# Fitting a minibinder to the ribonuclease P protein

The starting design is a 92-residue minibinder that lays a sheet of strands against its target, the protein component of ribonuclease P from Pseudomonadota. All structures and binding outcomes here are computed, not measured.

Target sequence: MNGVPDTQPRSRFPRHKRLLTASDYQRVFQQPQKSGGRALTVLARPSGWELARLGLAIPRKQIRRAVERNRVKRLIRESFRRHQDLLRGLDVVVIGRSELAKKNTQGVFECLENHWRRVSDRCRGRGTC

Starting binder: QDEDYDLDADTVKPVKLKGIEVIAFSINSNNKIEIYAFIFRERDGKVEIEVYPLVFENNRAKDFTVSLDKNGKYVTVKLGNETKTIPVFEEQ

Structure prediction before any mutation:
């Protein structure tokens, strides 16, 4: 029973895995590694921390229905949770575009996995932390 | 088909007033300039974030300005001769 309930961080989206402030986002935007497509854009930057952190930008003008925005946010968070080792040490921002709402769940996960790998490789190529 | 974009380095223009902070950056994509304005508001210990993509007809100008009006209700983005105004958290 001395088990610490901290074994759940990889399976949940707690506050310390989120970009929470404008400064958090600003650091990513200044010199990001980038991977973009029709459905979404992923920006990433090494943070100097061991844990990956995620910020979401799902614009209302790109995805007008709240149900659709909430669905894609959930899928992005789930994919992020599944790829913590790949994204270790990175601050990541995902920008949703209108085509994202049209993809089925499998299509979203495949798209995200490709972008996660691309930004991780590019961040490592610049002196992986 | 998913393919690499040419994403230019972005300019971040922070604006802060009365617990509202705005940052914006540009992306050149598909021969247009998109400026993404992030609007942050802190309420009850939580941070709320809205994002507004703004598409500009001018695809040559790279410098833009961001301002918040004195009452904290409108964000203005200017790129070249174009100006776009965004209501902050207008219908919530």
């Amino acid at each position: 029973m001395n088990g610490v309930p901290d074994t759940q961080p990889r399976s949940r989206f707690p506050r310390h895995k989120r970009l929470l402030t404008a400064s958090d986002y600003q650091r990513v935007f200044q010199q990001p590694q980038k991977s973009g497509g029709r459905a979404l854009t992923v920006l990433a930057r090494p943070s100097g921390w061991e844990l990956a952190r995620l910020g979401l930008a799902i614009p209302r003008k790109q995805i007008r229905r709240a149900v659709e925005r909430n669905r894609v946010k959930r899928l992005i968070r789930e994919s992020f949770r599944r790829h913590q080792d790949l994204l270790r040490g990175l601050d990541v921002v995902v920008i949703g575009r209108s085509e994202l709402a049209k993809k089925n769940t499998q299509g979203v996960f495949e798209c995200l996995e490709n972008h996660w790998r691309r930004v991780s490789d590019r961040c490592r190529g610049r002196g992986t932390c | 088909q998913d393919e690499d974009y040419d994403l230019d380095a972005d300019t971040v223009k922070p604006v802060k007033l009365k617990g509202i902070e705005v940052i914006a950056f540009s992306i050149n994509s598909n021969n247009k300039i998109e400026i993404y304005a992030f609007i942050f508001r802190e309420r009850d210990g939580k941070v709320e974030i809205e994002v507004y993509p703004l598409v500009f007809e001018n695809n040559r100008a790279k410098d833009f300005t961001v301002s918040l009006d004195k009452n904290g209700k409108y964000v203005t983005v200017k790129l070249g001769n174009e100006t776009k105004t965004i209501p902050v958290f207008e219908e919530q």

In the middle of the interface, binder V12, I23, F25, F38, F40 and I49 cover a target helix bearing A22, Y25, Q26 and F29. Binder Y36 rests on target I95, and binder V51 on target A57 and P59. Around the rim, binder Y5 and L7 lie along target K34 to G37, while binder D4 forms salt bridges with target R118 and R122, binder E34 with target R97, and binder E50 with target R60.

## The central sheet and the N-terminal loop

Q: Does the Y36L variant show enhanced predicted affinity over the starting design?

A: No, diminished. Binder Y36, on strand 3, lies against target I95, and with leucine there the binder cannot be placed reliably. Leucine is hydrophobic too, so the ring's reach or its hydroxyl may be what is missed.

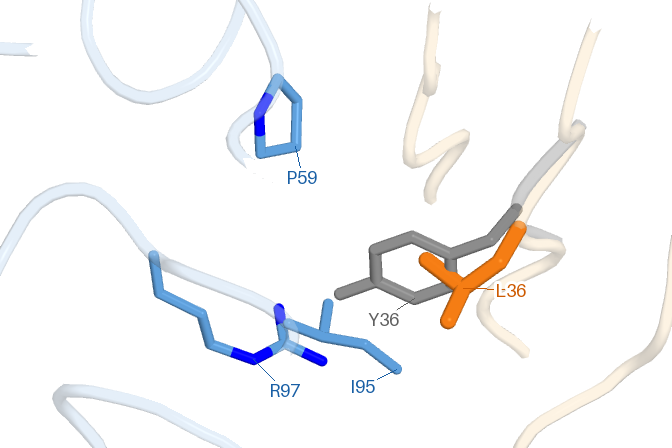
Y36L near target P59, I95 and R97, with the old side chain gray, the new one orange and target residues blue. Dashes in these pictures mark polar contacts in a single prediction; the text counts only contacts that most of the models share.

Q: Say we engineer D4G and I27R into the binder. Gain, loss, or no real change in predicted binding?

A: Loss. Binder D4 pairs with target R118 and R122, while binder I27 only grazes target I95. The variant has no dependable pose. Removing an acid and adding a base plausibly suits this arginine-rich surface poorly, though the two effects cannot be separated.

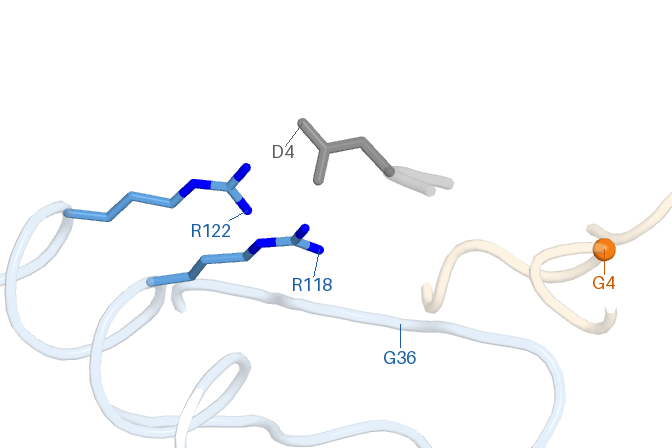
D4G, overlaid on the earlier pose, with target G36, R118 and R122.

Q: Assuming the F40W variant were built, would it be expected to beat the running best at binding?

A: Probably not; it would fall short. Binder F40, on strand 3, covers target T21, A22 and Y25 at the start of the helix. With tryptophan the docking becomes uncertain, perhaps because the larger ring is a less comfortable fit.

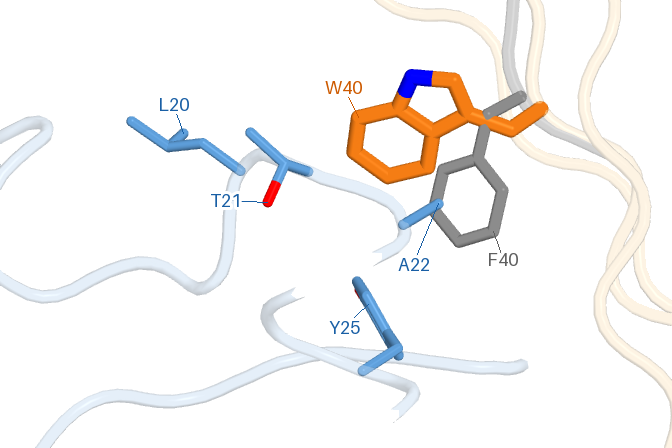
F40W beside target L20, T21, A22 and Y25.

Q: Is the variant with L7V, D8E and A61E predicted to be an improvement?

A: No, a step backward. Binder L7 touches target K34 and makes a backbone hydrogen bond to it, binder D8 brushes that lysine, and binder A61 has no lasting contact. No clear pose emerges afterward. Shortening L7 is a reasonable suspect, but this round does not isolate it.

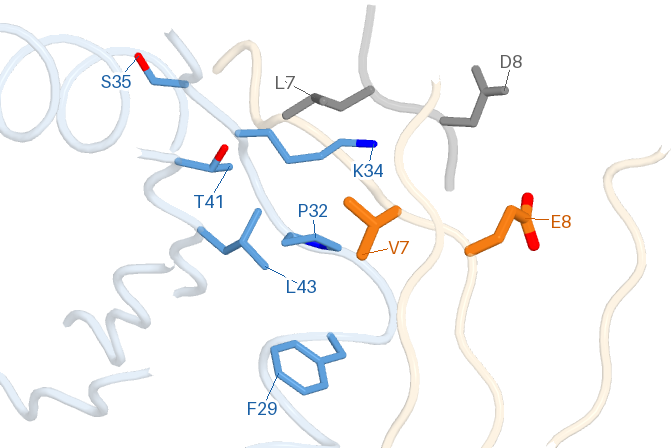
L7V and D8E, overlaid on the earlier pose, with target P32, K34 and T41.

Q: Do I27V, Y36K and F38W together enhance computed affinity?

A: No, they diminish it. Binder F38 sits among target Y25, F29 and A57, while binder Y36 and, faintly, I27 meet target I95. The variant's placement is unresolved. Either a charge beside isoleucine or extra bulk at the center could disturb this hydrophobic patch.

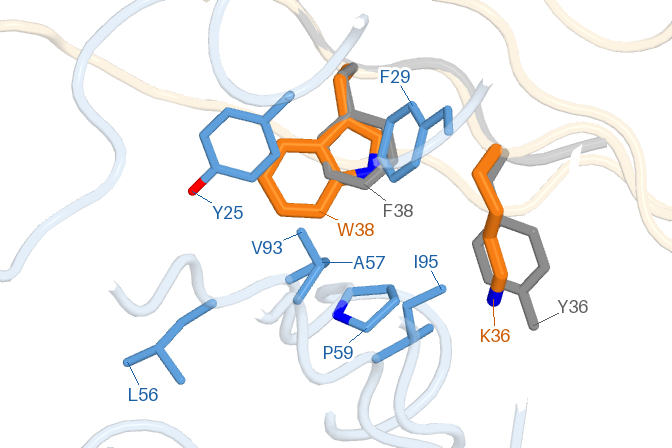
F38W and Y36K, overlaid on the earlier pose, with target Y25, F29, A57 and I95.

## Along the target helix

Q: Say we introduce F40R. Gain, loss, or no real change in modelled binding?

A: Loss. Phenylalanine's packing against target T21, A22 and Y25 gives way to an uncertain pose. A flexible, charged arginine is probably a poor substitute for a flat nonpolar ring, especially against a basic target.

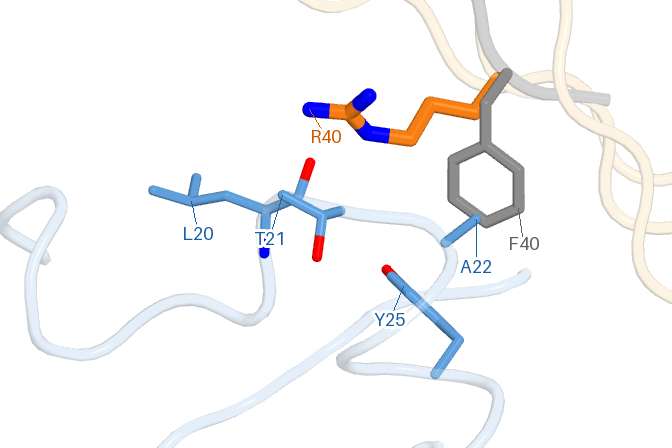
F40R, overlaid on the earlier pose, with target T21, A22 and Y25.

Q: Would an I23Y variant be expected to outbind the running best?

A: Probably not; it would fall short. Binder I23, on strand 2, fits against target A22, Q26 and F29, along one face of the helix. The tyrosine variant finds no convincing placement, which suggests too little room for a ring.

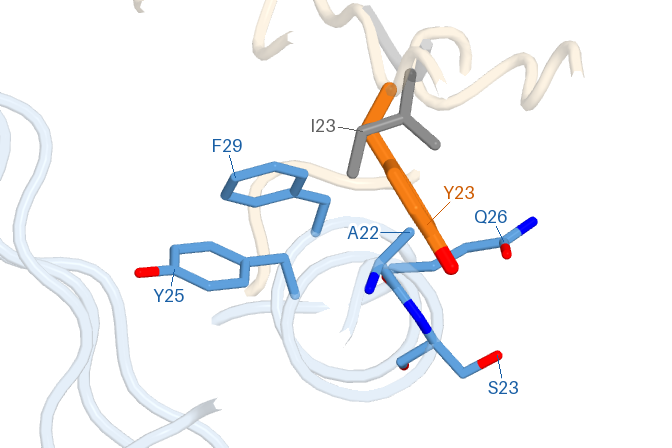
I23Y, overlaid on the earlier pose, with target A22, Q26 and F29.

Q: Is P14T predicted to improve on the running best?

A: Yes, a large improvement, and it becomes the running best. Proline on strand 1 scarcely reaches target Q26, whereas threonine hydrogen-bonds to it. Elsewhere, binder F25 loses contact with target I95. The new bond may help, as may restoring the backbone NH that proline lacks and giving the strand a residue well suited to sheets.

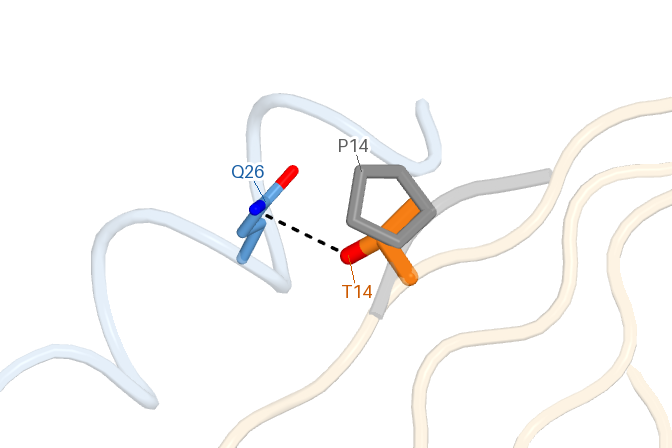
P14T beside target Q26.

## The loop and the flanking strands

Q: Does combining Y5E, L7V and V47I enhance predicted affinity?

A: No, it is sharply diminished. Binder Y5 lies over target G36 and G37 and hydrogen-bonds to the latter's backbone, but glutamate holds no contact. Binder V7 only skims target K34, G36 and T41, losing leucine's hold on the lysine. Binder position 47 grazes target L20 either way, and binder T14 loses its bond to target Q26. A loosened loop is the likely cost.

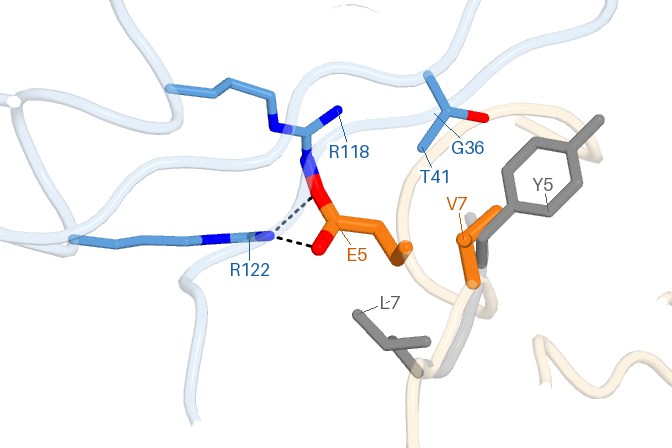
Y5E and L7V with target G36, T41, R118 and R122, the old binder overlaid on the new pose.

Q: Say we make F25L, E34K and V51A. Gain, loss, or no real change in computed binding?

A: A heavy loss. Binder F25 meets target F29 and L43, binder E34 pairs with target R97, and binder V51 covers target A57 and P59. The variant cannot be docked with confidence. Charge reversal beside the arginine and reduced packing could both contribute.

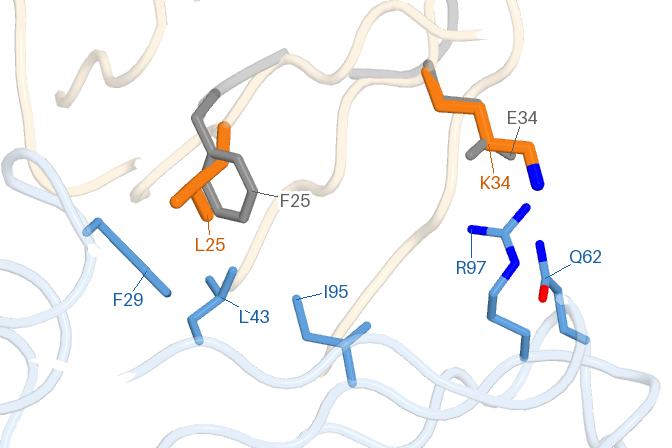
F25L and E34K, overlaid on the earlier pose, with target F29, L43 and R97.

Q: Assuming V51T were built alone, would it be predicted to beat the running best?

A: Probably not; it would fall far short. Valine on strand 4 sits against target A57 and P59, and threonine leaves no reliable pose. The two have nearly the same shape, so the penalty probably comes from putting a hydroxyl where a methyl meets nonpolar surface.

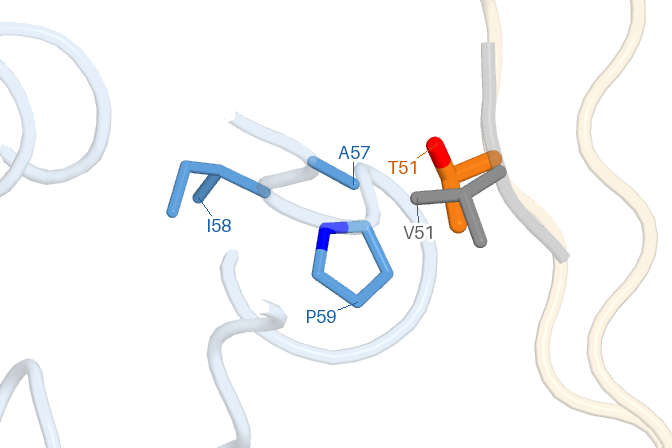
V51T, overlaid on the earlier pose, with target A57, I58 and P59.

Q: Is I49M predicted to be an improvement?

A: Yes, an improvement, and it is carried forward with P14T. Isoleucine on strand 4 contacts target Y25, while methionine reaches target A57 as well, presumably through its longer, flexible chain. Binder T14 loses its hydrogen bond to target Q26, so a design can advance without that bond.

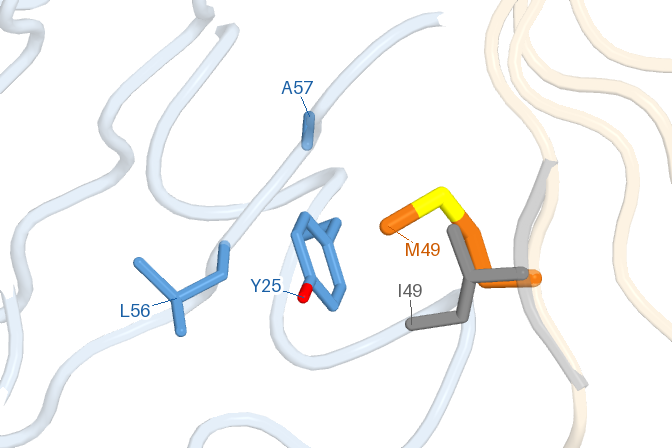
I49M with target Y25, L56 and A57.

## The aromatic contacts and their neighbors

Q: Does the variant with E3A, Y5R and F40W show enhanced modelled affinity?

A: No, diminished. Binder E3 brushes target G36 and binder Y5 rests on it, but neither replacement keeps a stable contact. Binder W40 retains phenylalanine's partners, target T21, A22 and Y25, and binder I27 gains target K34. Tryptophan can therefore be accommodated, though it was unfavorable alone. The more positive loop may also be repelled by the target.

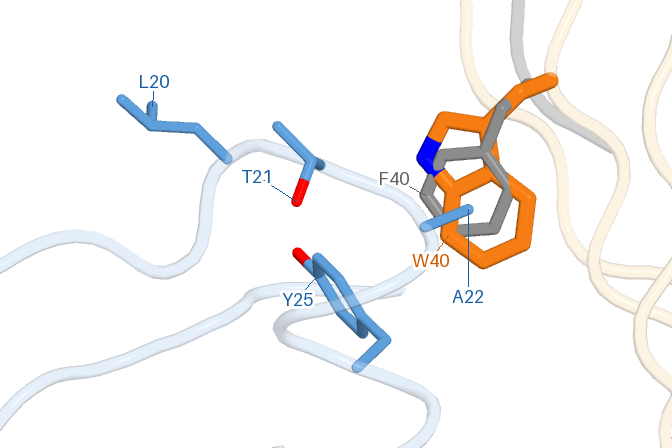
F40W with target L20, T21, A22 and Y25.

Q: Say we engineer in T14L and F40Y. Gain, loss, or no real change in predicted binding?

A: A large loss. The binder adopts a different pose. Its position 14 moves from the edge of target Q26 to target K61 and Q62. Its position 40 leaves the helix, hydrogen-bonding to target T41 and leaning on target R97. These contacts reflect the rearrangement and do not reveal which change causes it.

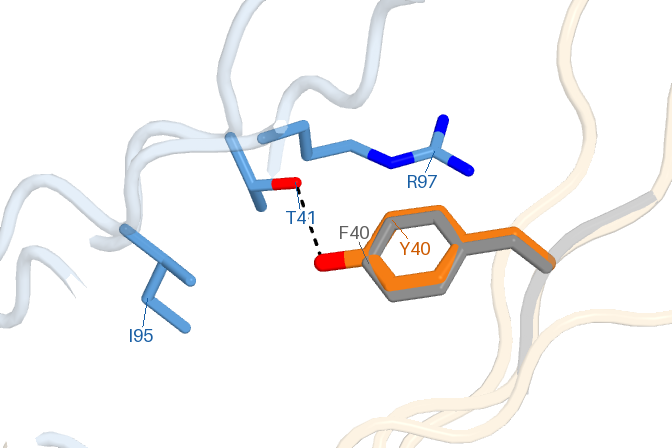
F40Y with target T41, I95 and R97, the old binder overlaid on the new pose.

Q: Would a variant with Y5L and F25V be expected to bind better than the running best?

A: Most likely, yes, and both changes are kept. Binder Y5 rests on target G36, which leucine only brushes. Binder V25 keeps target F29 but gives up target L43. Contacts shrink, so they do not explain the gain. Valine's preference for strands is one possible contribution.

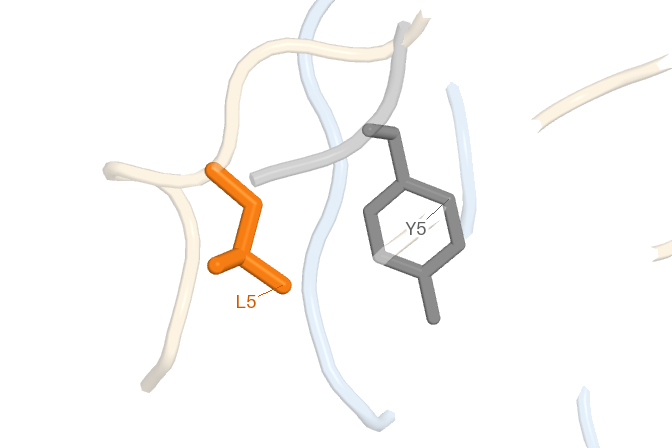
Y5L, the old binder overlaid on the new pose, with no target residue near enough to draw.

Q: Are V25L, F38V and F40V together predicted to be an improvement?

A: No, a long step backward. Binder position 25 still meets target F29, but the pose shifts. Binder F38 spans target Y25, F29, A57 and I95, whereas valine merely grazes the last. Binder position 40 abandons the helix for target R97. Removing both rings probably hollows out the core of the interface.

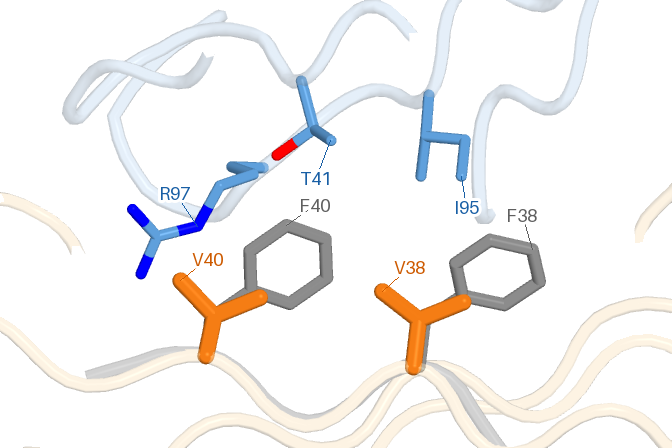
F40V and F38V with target T41, I95 and R97, the old binder overlaid on the new pose.

## The helix face and the rim

Q: Do A9V, I23V and L68I enhance predicted affinity?

A: Yes, it is enhanced, and all three join the running best. Binder V9 settles against target P32 and K34, which alanine hardly reaches. Binder V23 keeps isoleucine's partners, target A22, Q26 and F29, and binder position 68 makes no steady contact either way. Binder D4 picks up a salt bridge to target R118, and binder T14 now rests on target Q26. Better filling at position 9 is a plausible cause, but it is not tested alone.

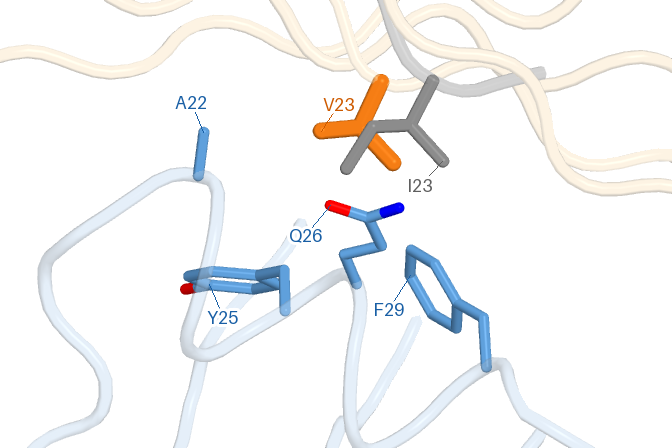
I23V with target A22, Y25, Q26 and F29.

Q: Say we add S29F to the binder. Gain, loss, or no real change in computed binding?

A: No real change, so serine stays. Serine has no regular partner, while the new ring lies against target R97, and binder K32 no longer sits close to that like charge. Binder V9 gains target L43. Binder L7 gains packing with target K34 but loses its backbone hydrogen bond there and its contact with target T41. The trades may simply cancel.

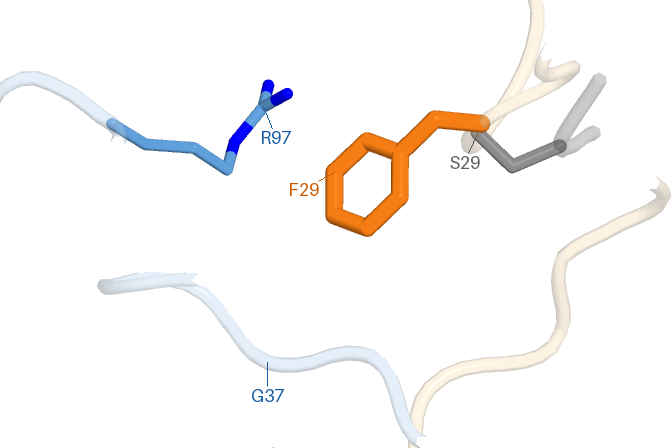
S29F beside target G37 and R97.

## The whole interface

The best design overall carries Y5L, A9V, P14T, I23V, F25V, I49M and L68I. It is predicted to bind far better than the start, and its interface is modelled with confidence.

Final binder: QDEDLDLDVDTVKTVKLKGIEVVAVSINSNNKIEIYAFIFRERDGKVEMEVYPLVFENNRAKDFTVSIDKNGKYVTVKLGNETKTIPVFEEQ

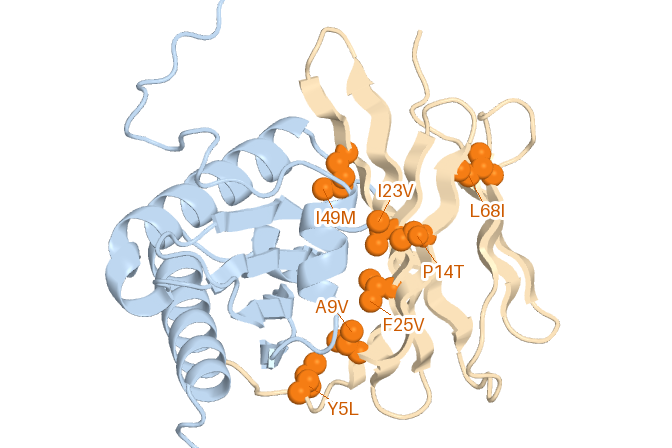
The final complex, with the target pale blue, the binder pale orange and side chains that differ from the start as orange spheres.

At the center, the predictions favor a hydrophobic sheet face with three rings: binder F38 across target Y25, F29, A57 and I95, binder F40 at the start of the target helix, and binder Y36 on target I95, with a hydrogen bond to target R97.

Around these, they favor valine at binder position 51 against target A57 and P59, methionine at 49 beside target Y25, and threonine rather than proline at 14, facing target Q26. Valines at binder positions 9, 23 and 25 also suit the site, although each arrives alongside other changes.

At the rim, the favored design lays binder L5 and L7 along target K34 to G37, using packing and backbone hydrogen bonds. Its acids meet the target's arginines: binder D2 and D4 pair with target R118, D4 also with target R122, binder E34 with target R97, and binder E50 with target R60.

The predictions disfavor threonine at binder position 51, tyrosine at 23, leucine at 36, and tryptophan or arginine at 40. On the less direct evidence of combined changes, they also argue against shrinking the central rings, placing a charge at position 5, shortening L7, or giving up the acids that pair with the target's arginines.